The target is a bacterial ferredoxin.

Target sequence: MSTTMSPEMKQCLANCMECHRICTETAAHVLHGGHVHSEAKHLIALLDCAQICGLHADFMARRSPHHTHLAKECAEICNACADLCEEHADPDGEMAACAKACRTCAQTCMAMSH

Starting minibinder: MSEEEAGHLESAEAFLRMAGNYVALALNPEFSESLRRAFAKAAEKRLKRARGHLREFERLERERLRRER

Computed backbone of the complex, before any changes:
């Protein structure tokens, strides 16, 4: 086997996949039951995060040697998404869980960027 | 091509794909006009990020080719 993924990279990939899932689910929740004005801004942040996490996980799974630049972009987007989730905390705790997943993903993505 | 140059191209690819997805959302008539406008603005924002990465690629490429002369 020419390459194996380091434990750090495996953890980052797993965090990105989880963040992608949670942001996608949360975006659907916002679409079906949120306020119109907060829906647009928060929805777009969730979709940004879901998309870039999926793309970053894809590039890591393909063993791209260049993933460090996307990792930095991913971390920034995840932190911005977490900020908005924390501002829209809900009684069910879904926004808090989404924010936590985004912060965890951002931390490991930042570590991958150097 | 250096690793840093390739990294900027990969980031540009990601943002271009995100922009395309937002354009598709902006075209979907099931969303309100206000939301479709927000998606179009999001697409523009991601195109700007992609262009920034392409500009960095060009700058680094010029620098590398000058050094390799």
């Amino acid at each position: 086997m020419s390459t194996t993924m380091s434990p750090e990279m495996k953890q980052c990939l797993a965090n990105c996949m989880e963040c992608h899932r949670i942001c996608t689910e949360t975006a659907a929740h916002v679409l079906h039951g949120g306020h119109v004005h907060s829906e647009a801004k928060h929805l777009i942040a969730l979709l940004d995060c879901a998309q870039i996490c999926g793309l970053h996980a894809d590039f890591m799974a393909r063993r791209s040697p260049h993933h460090t630049h996307l990792a930095k972009e991913c971390a920034e987007i995840c932190n911005a998404c977490a900020d908005l989730c924390e501002e829209h905390a809900d009684p069910d705790g879904e926004m808090a869980a989404c924010a936590k997943a985004c912060r965890t993903c951002a931390q490991t993505c930042m570590a991958m960027s150097h | 091509m250096s690793e840093e140059e390739a990294g900027h191209l990969e980031s540009a690819e990601a943002f271009l794909r995100m922009a395309g997805n937002y354009v598709a959302l902006a075209l979907n008539p099931e969303f309100s006009e206000s939301l479709r406008r927000a998606f179009a603005k999001a697409a523009e924002k991601r195109l700007k990020r992609a262009r920034g990465h392409l500009r960095e690629f060009e700058r680094l490429e010029r620098e590398r080719l000058r050094r390799e002369r």

All structures and binding outcomes described here come from computational prediction, not from measurement.

## Variant 1

E10S + Y22L alters the binder's first helix. E10 packs against target F59 and H66 and hydrogen-bonds to S64, while Y22 lies against target I44, L47 and D48, hydrogen-bonding to D48, Q51 and nearby backbone. The variant is expected to be a much weaker binder than the starting template. No reliable pose emerges, perhaps because serine lacks glutamate's reach and leucine lacks tyrosine's hydroxyl.

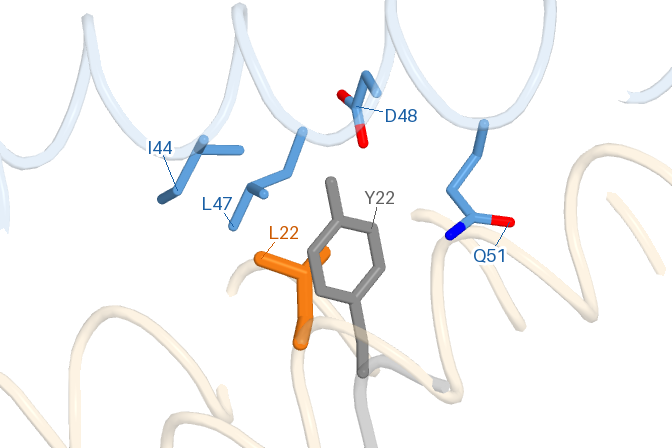
Y22L beside target I44, L47, D48 and Q51, with the old side chain gray, the new one orange and target residues blue. In every panel, a dashed line is a polar contact in that particular model; the text goes by what most predictions agree on, which may be fewer bonds.

## Variant 2

E4D + N21E + Y22S + A38G changes Y22, its neighbor N21, which hydrogen-bonds to target Q51, and two peripheral residues: E4 grazes target H69, and A38 grazes A40 and I44. This combination underperforms badly in silico, and its placement is uncertain. Losing the tyrosine ring is one plausible cause among several.

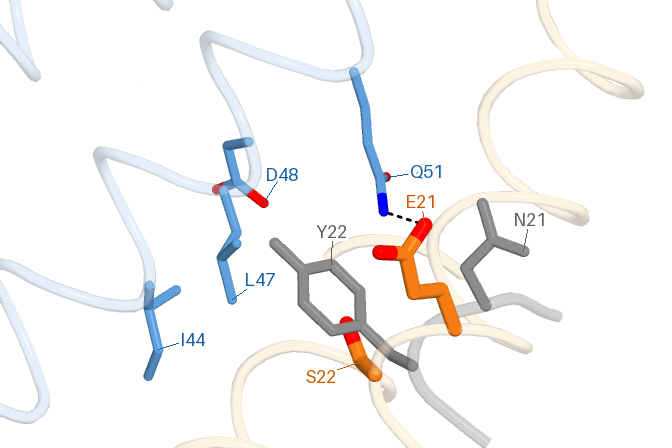
Y22S and N21E with target I44, L47, D48 and Q51.

## Variant 3

E4D + A14V pairs the shorter acid near target H69 with a change to A14, which touches target L70. The variant is predicted to bind more tightly and becomes the template. Binder D4 and H8 now hydrogen-bond to H69, and V14 reaches target I52, L55, F59 and L70, although binder M18 loses L55. Valine probably fills a hydrophobic hollow better than alanine, but either mutation could supply the gain.

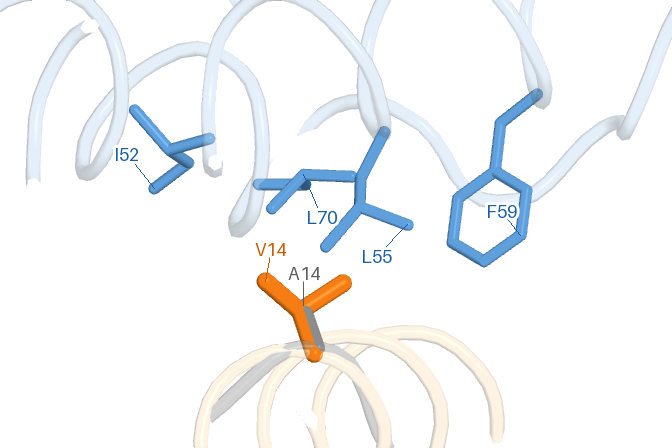
A14V among target I52, L55, F59 and L70.

## Variant 4

E13Q + N21S neutralizes a glutamate that brushes target F59 and shortens the partner of target Q51. Predicted binding is far weaker. Both new residues keep those contacts, yet binder H8 loses target H69, and binder S11 loses a hydrogen bond to the L70 backbone. The local contacts do not explain these distant losses.

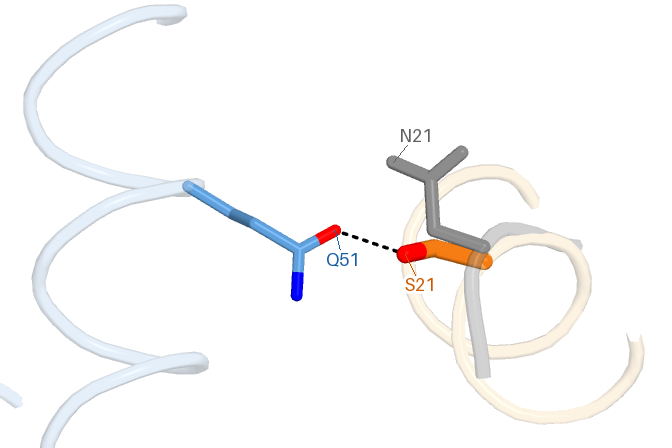
N21S beside target Q51.

## Variant 5

In E3Y + A6G + F15W + L35R, the original E3 skims target P65 and H66, A6 rests on H66, F15 on E73 and I77, and L35, in the second helix, on V36 and L43. The result is expected to be a far weaker binder. The pose shifts, and none of the new residues holds a steady contact. A charge on a nonpolar patch, a bulkier ring and a helix-loosening glycine could each contribute.

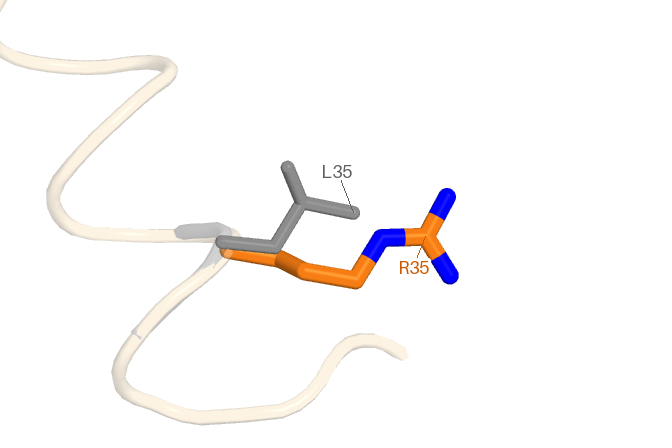
L35R, with the template superimposed on the variant and no target residue near enough to draw.

## Variant 6

N21L + A38F puts hydrophobic side chains in place of the asparagine bonded to target Q51 and the alanine near target A40 and I44. In silico, the pair underperforms by a wide margin. L21 settles against target L47, and F38 against A40 and I44, but hydrogen bonds to Q51, H69 and S64 disappear. The added packing apparently cannot repay the polar losses.

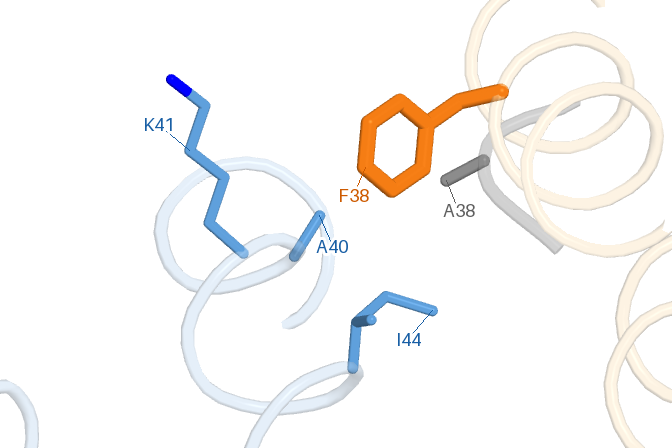
A38F near target A40, K41 and I44.

## Variant 7

A6I + F39K enlarges the alanine on target H66 and replaces the ring that covers target L43, I44 and L47. The variant is predicted to bind much more weakly, with no dependable pose. Lysine seems ill suited to that aliphatic patch, though crowding by isoleucine cannot be excluded.

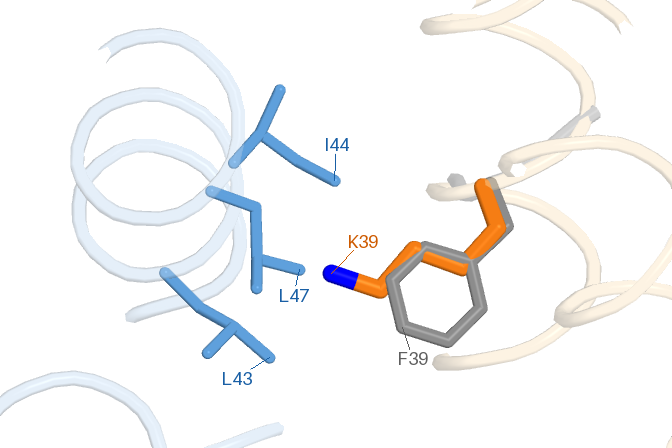
F39K superimposed on the template's pose, with target L43, I44 and L47.

## Variant 8

N21H alone swaps the amide bonded to target Q51 for an imidazole. It is expected to be a weaker binder. H21 touches Q51 without a hydrogen bond, and the bonds from binder Y22 to Q51 and binder H8 to target H69 also go. The ring may disturb an arrangement in which N21 and Y22 share one glutamine.

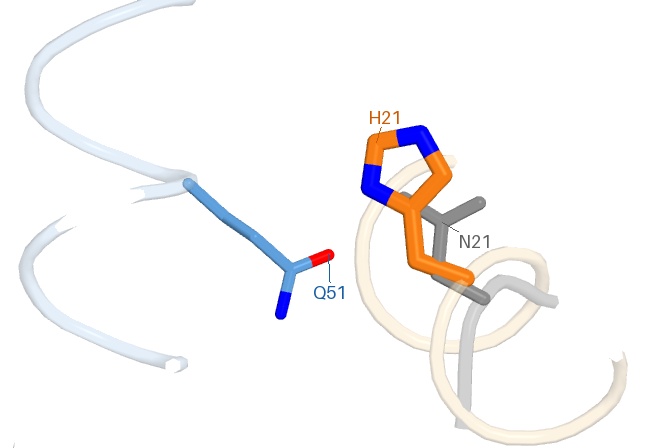
N21H beside target Q51.

## Variant 9

R46K changes the second-helix residue that forms a salt bridge with target D48. This variant outperforms the template in silico and replaces it. Lysine keeps the same bridge, so the contacts leave the gain unexplained. Its smaller charged group may simply fit more easily.

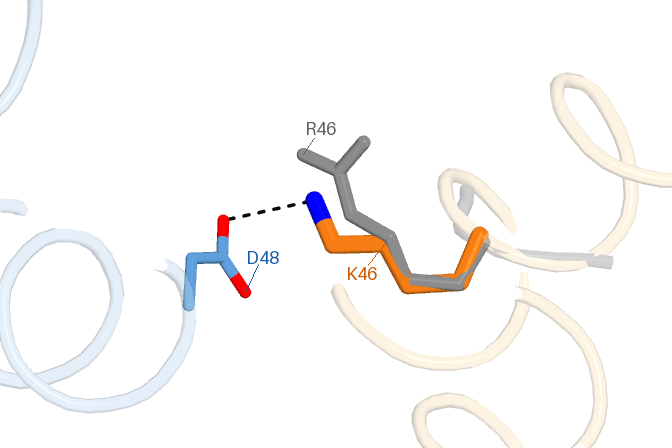
R46K opposite target D48.

## Variant 10

E10S, now by itself, shortens the glutamate that lies on target F59 and H66 and bonds to S64. The prediction is much weaker binding. Serine only grazes its surroundings, and binder D4, S11 and F15 lose contacts with target H69, L70 and I77, respectively. A long side chain appears necessary to secure the target's S64–H67 loop. This mutation could account for variant 1 without any effect from Y22L.

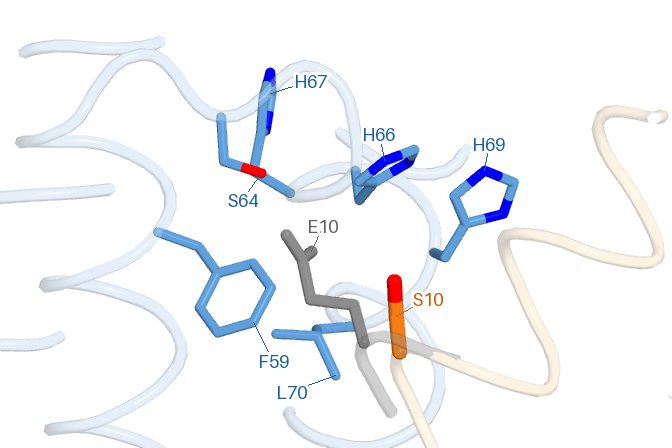
E10S with target F59, S64, H66, H67, H69 and L70.

## Variant 11

E10Q + S11N + F15Y + K46A alters the loop-binding glutamate, the serine bonded to the target's L70 backbone, the ring on target E73 and I77, and the lysine paired with target D48. Together they underperform severely in silico. Q10 preserves the loop contacts and Y15 hydrogen-bonds to E73, but N11 misses the backbone and A46 makes no stable contact. Binder R49 also loses its salt bridge to E73. These losses likely outweigh the new bonds.

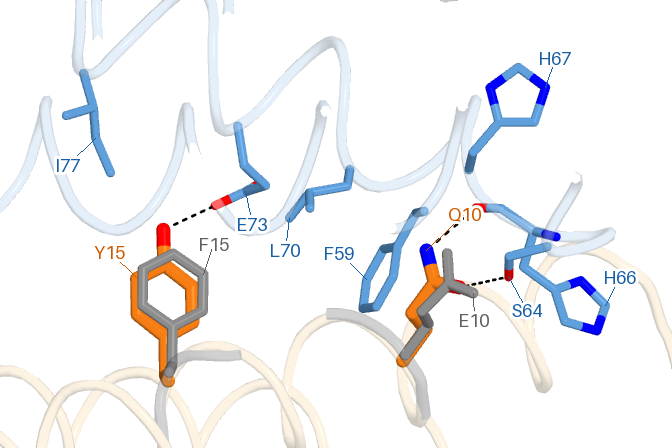
E10Q and F15Y with target F59, S64, H66, H67, L70, E73 and I77.

## Variant 12

A38Y places a large ring where alanine only skirts target A40 and I44. Predicted binding is essentially unchanged, and the template stays. Y38 packs against A40 and binder S34 bonds to target H37, while binder L35 trades target L43 for V36. This edge seems to tolerate bulk without rewarding it, which points tentatively to N21L as the problem in variant 6.

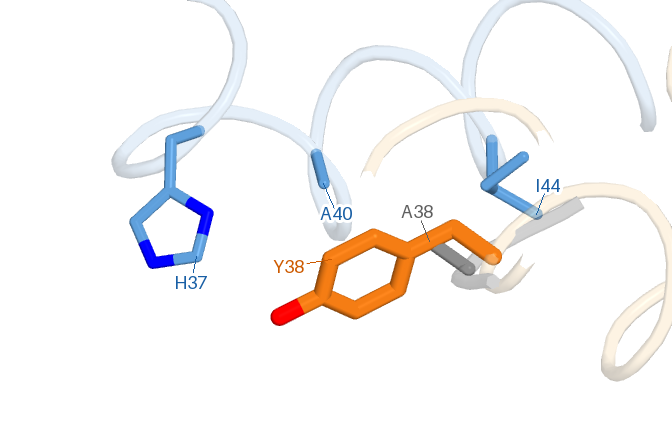
A38Y near target H37, A40 and I44.

## Variant 13

Y22R + H53F replaces the tyrosine engaging target I44, L47, D48 and Q51, along with the second-helix histidine hydrogen-bonded to target E73. The variant is expected to be a much weaker binder and finds no convincing pose. Arginine could in principle pair with D48 but probably cannot mimic the ring's fit, and phenylalanine cannot supply histidine's hydrogen bond.

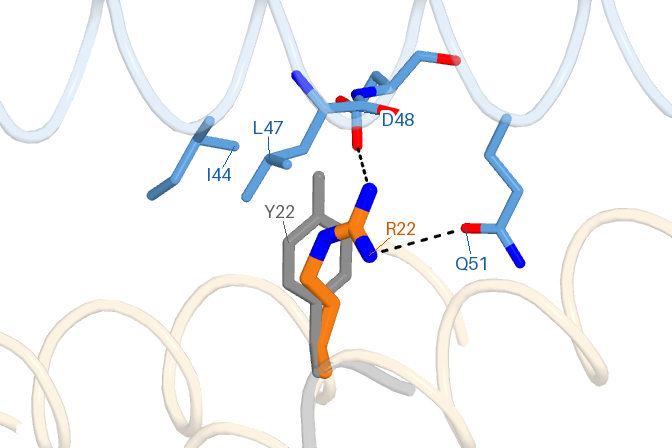
Y22R with target I44, L47, D48 and Q51.

## Variant 14

S2T + F31L + K46S + E58R changes two residues without steady target contacts, S2 and E58, plus the binder's loop residue F31, which rests on target L31, and K46, the partner of target D48. It is predicted to bind far more weakly. With the pose unresolved, the missing salt bridge and the smaller loop side chain are only suspects.

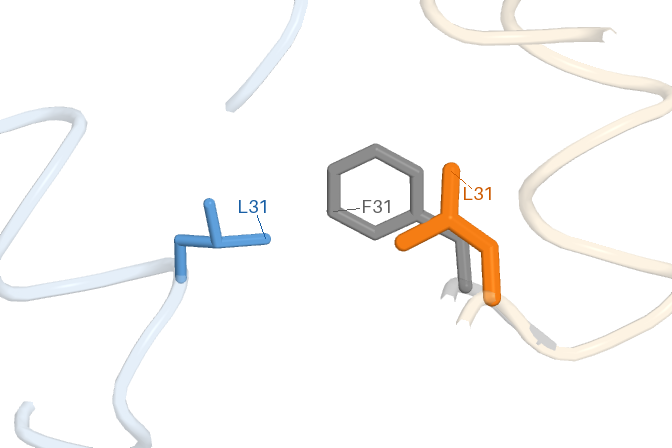
F31L superimposed on the template's pose, beside target L31.

## Variant 15

In E13F + L35I + F39I + R49Y, the original E13 brushes target F59, L35 touches L43, F39 covers L43, I44 and L47, and R49 forms salt bridges with E73 and E76. The set falls far below the template in silico. F13 packs against F59 and I35 moves to A40, but I39 scarcely reaches I44 and Y49 has no lasting partner. Uncovering the aliphatic patch and removing the charge pairs probably both cost binding.

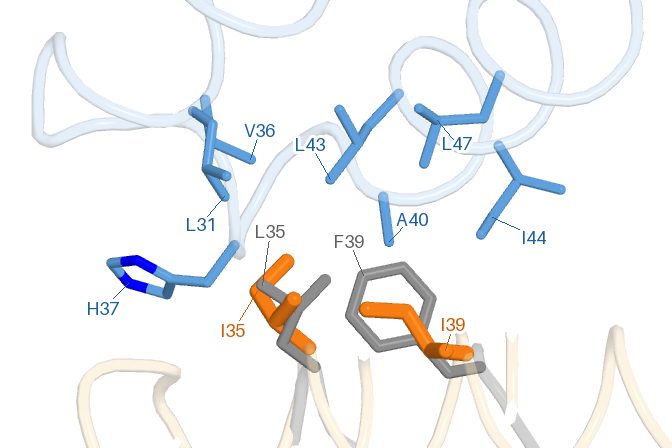
L35I and F39I with target L31, V36, H37, A40, L43, I44 and L47.

## Variant 16

V23A + L27Q + L60E + E61R changes two residues in each helix, none in steady contact with the target. The variant is expected to be a stronger binder and becomes the template. The new residues also stay off the interface, while binder E3 gains packing on target H66 and Y22 loses some on I44. These shifts hardly explain the gain, which may come indirectly from a more polar surface or altered helix packing.

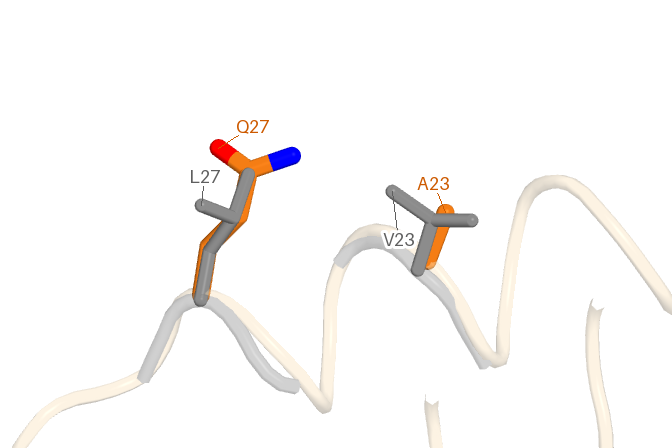
V23A and L27Q, with no target residue near enough to draw.

## What the predictions favor

The best design is variant 16, carrying E4D + A14V + V23A + L27Q + R46K + L60E + E61R. It is predicted to bind much more tightly than the starting design, with a confidently modelled interface.

Final sequence: MSEDEAGHLESAEVFLRMAGNYAALAQNPEFSESLRRAFAKAAEKKLKRARGHLREFERERRERLRRER

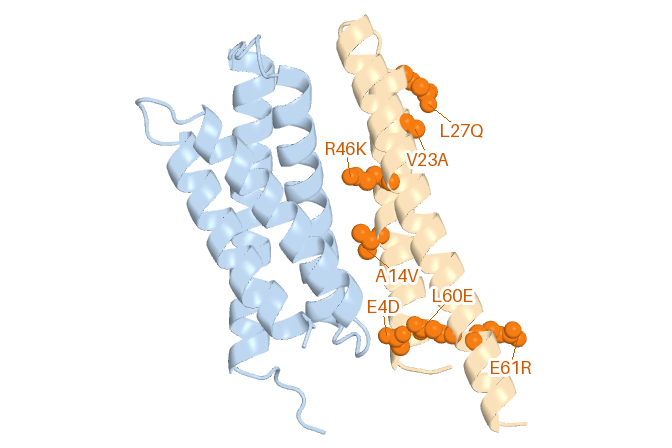
The final complex, with the target pale blue, the binder pale orange and side chains that differ from the start as orange spheres.

The predictions favor nonpolar side chains on two target patches: binder V14 against I52, L55, F59 and L70, and binder L35 and F39 over L43, I44 and L47. Polar contacts surround them. Binder position 10 needs a long hydrogen-bonding side chain for the S64 loop, D4 engages target H69, and S11 reaches the L70 backbone. N21 and Y22 share target Q51, and no tested replacement of either fares well. The target's acids are best met by positive or hydrogen-donating groups: binder K46 for D48, R49 for E73 and E76, and H53 for E73.

The changes to avoid are shortening E10, replacing N21 or Y22, putting charge on the aliphatic patch and removing salt bridges, while bulk at position 38 brings no predicted benefit. Only positions 10, 21, 38 and 46 are tested singly, so the other preferences are inferred from combined mutations.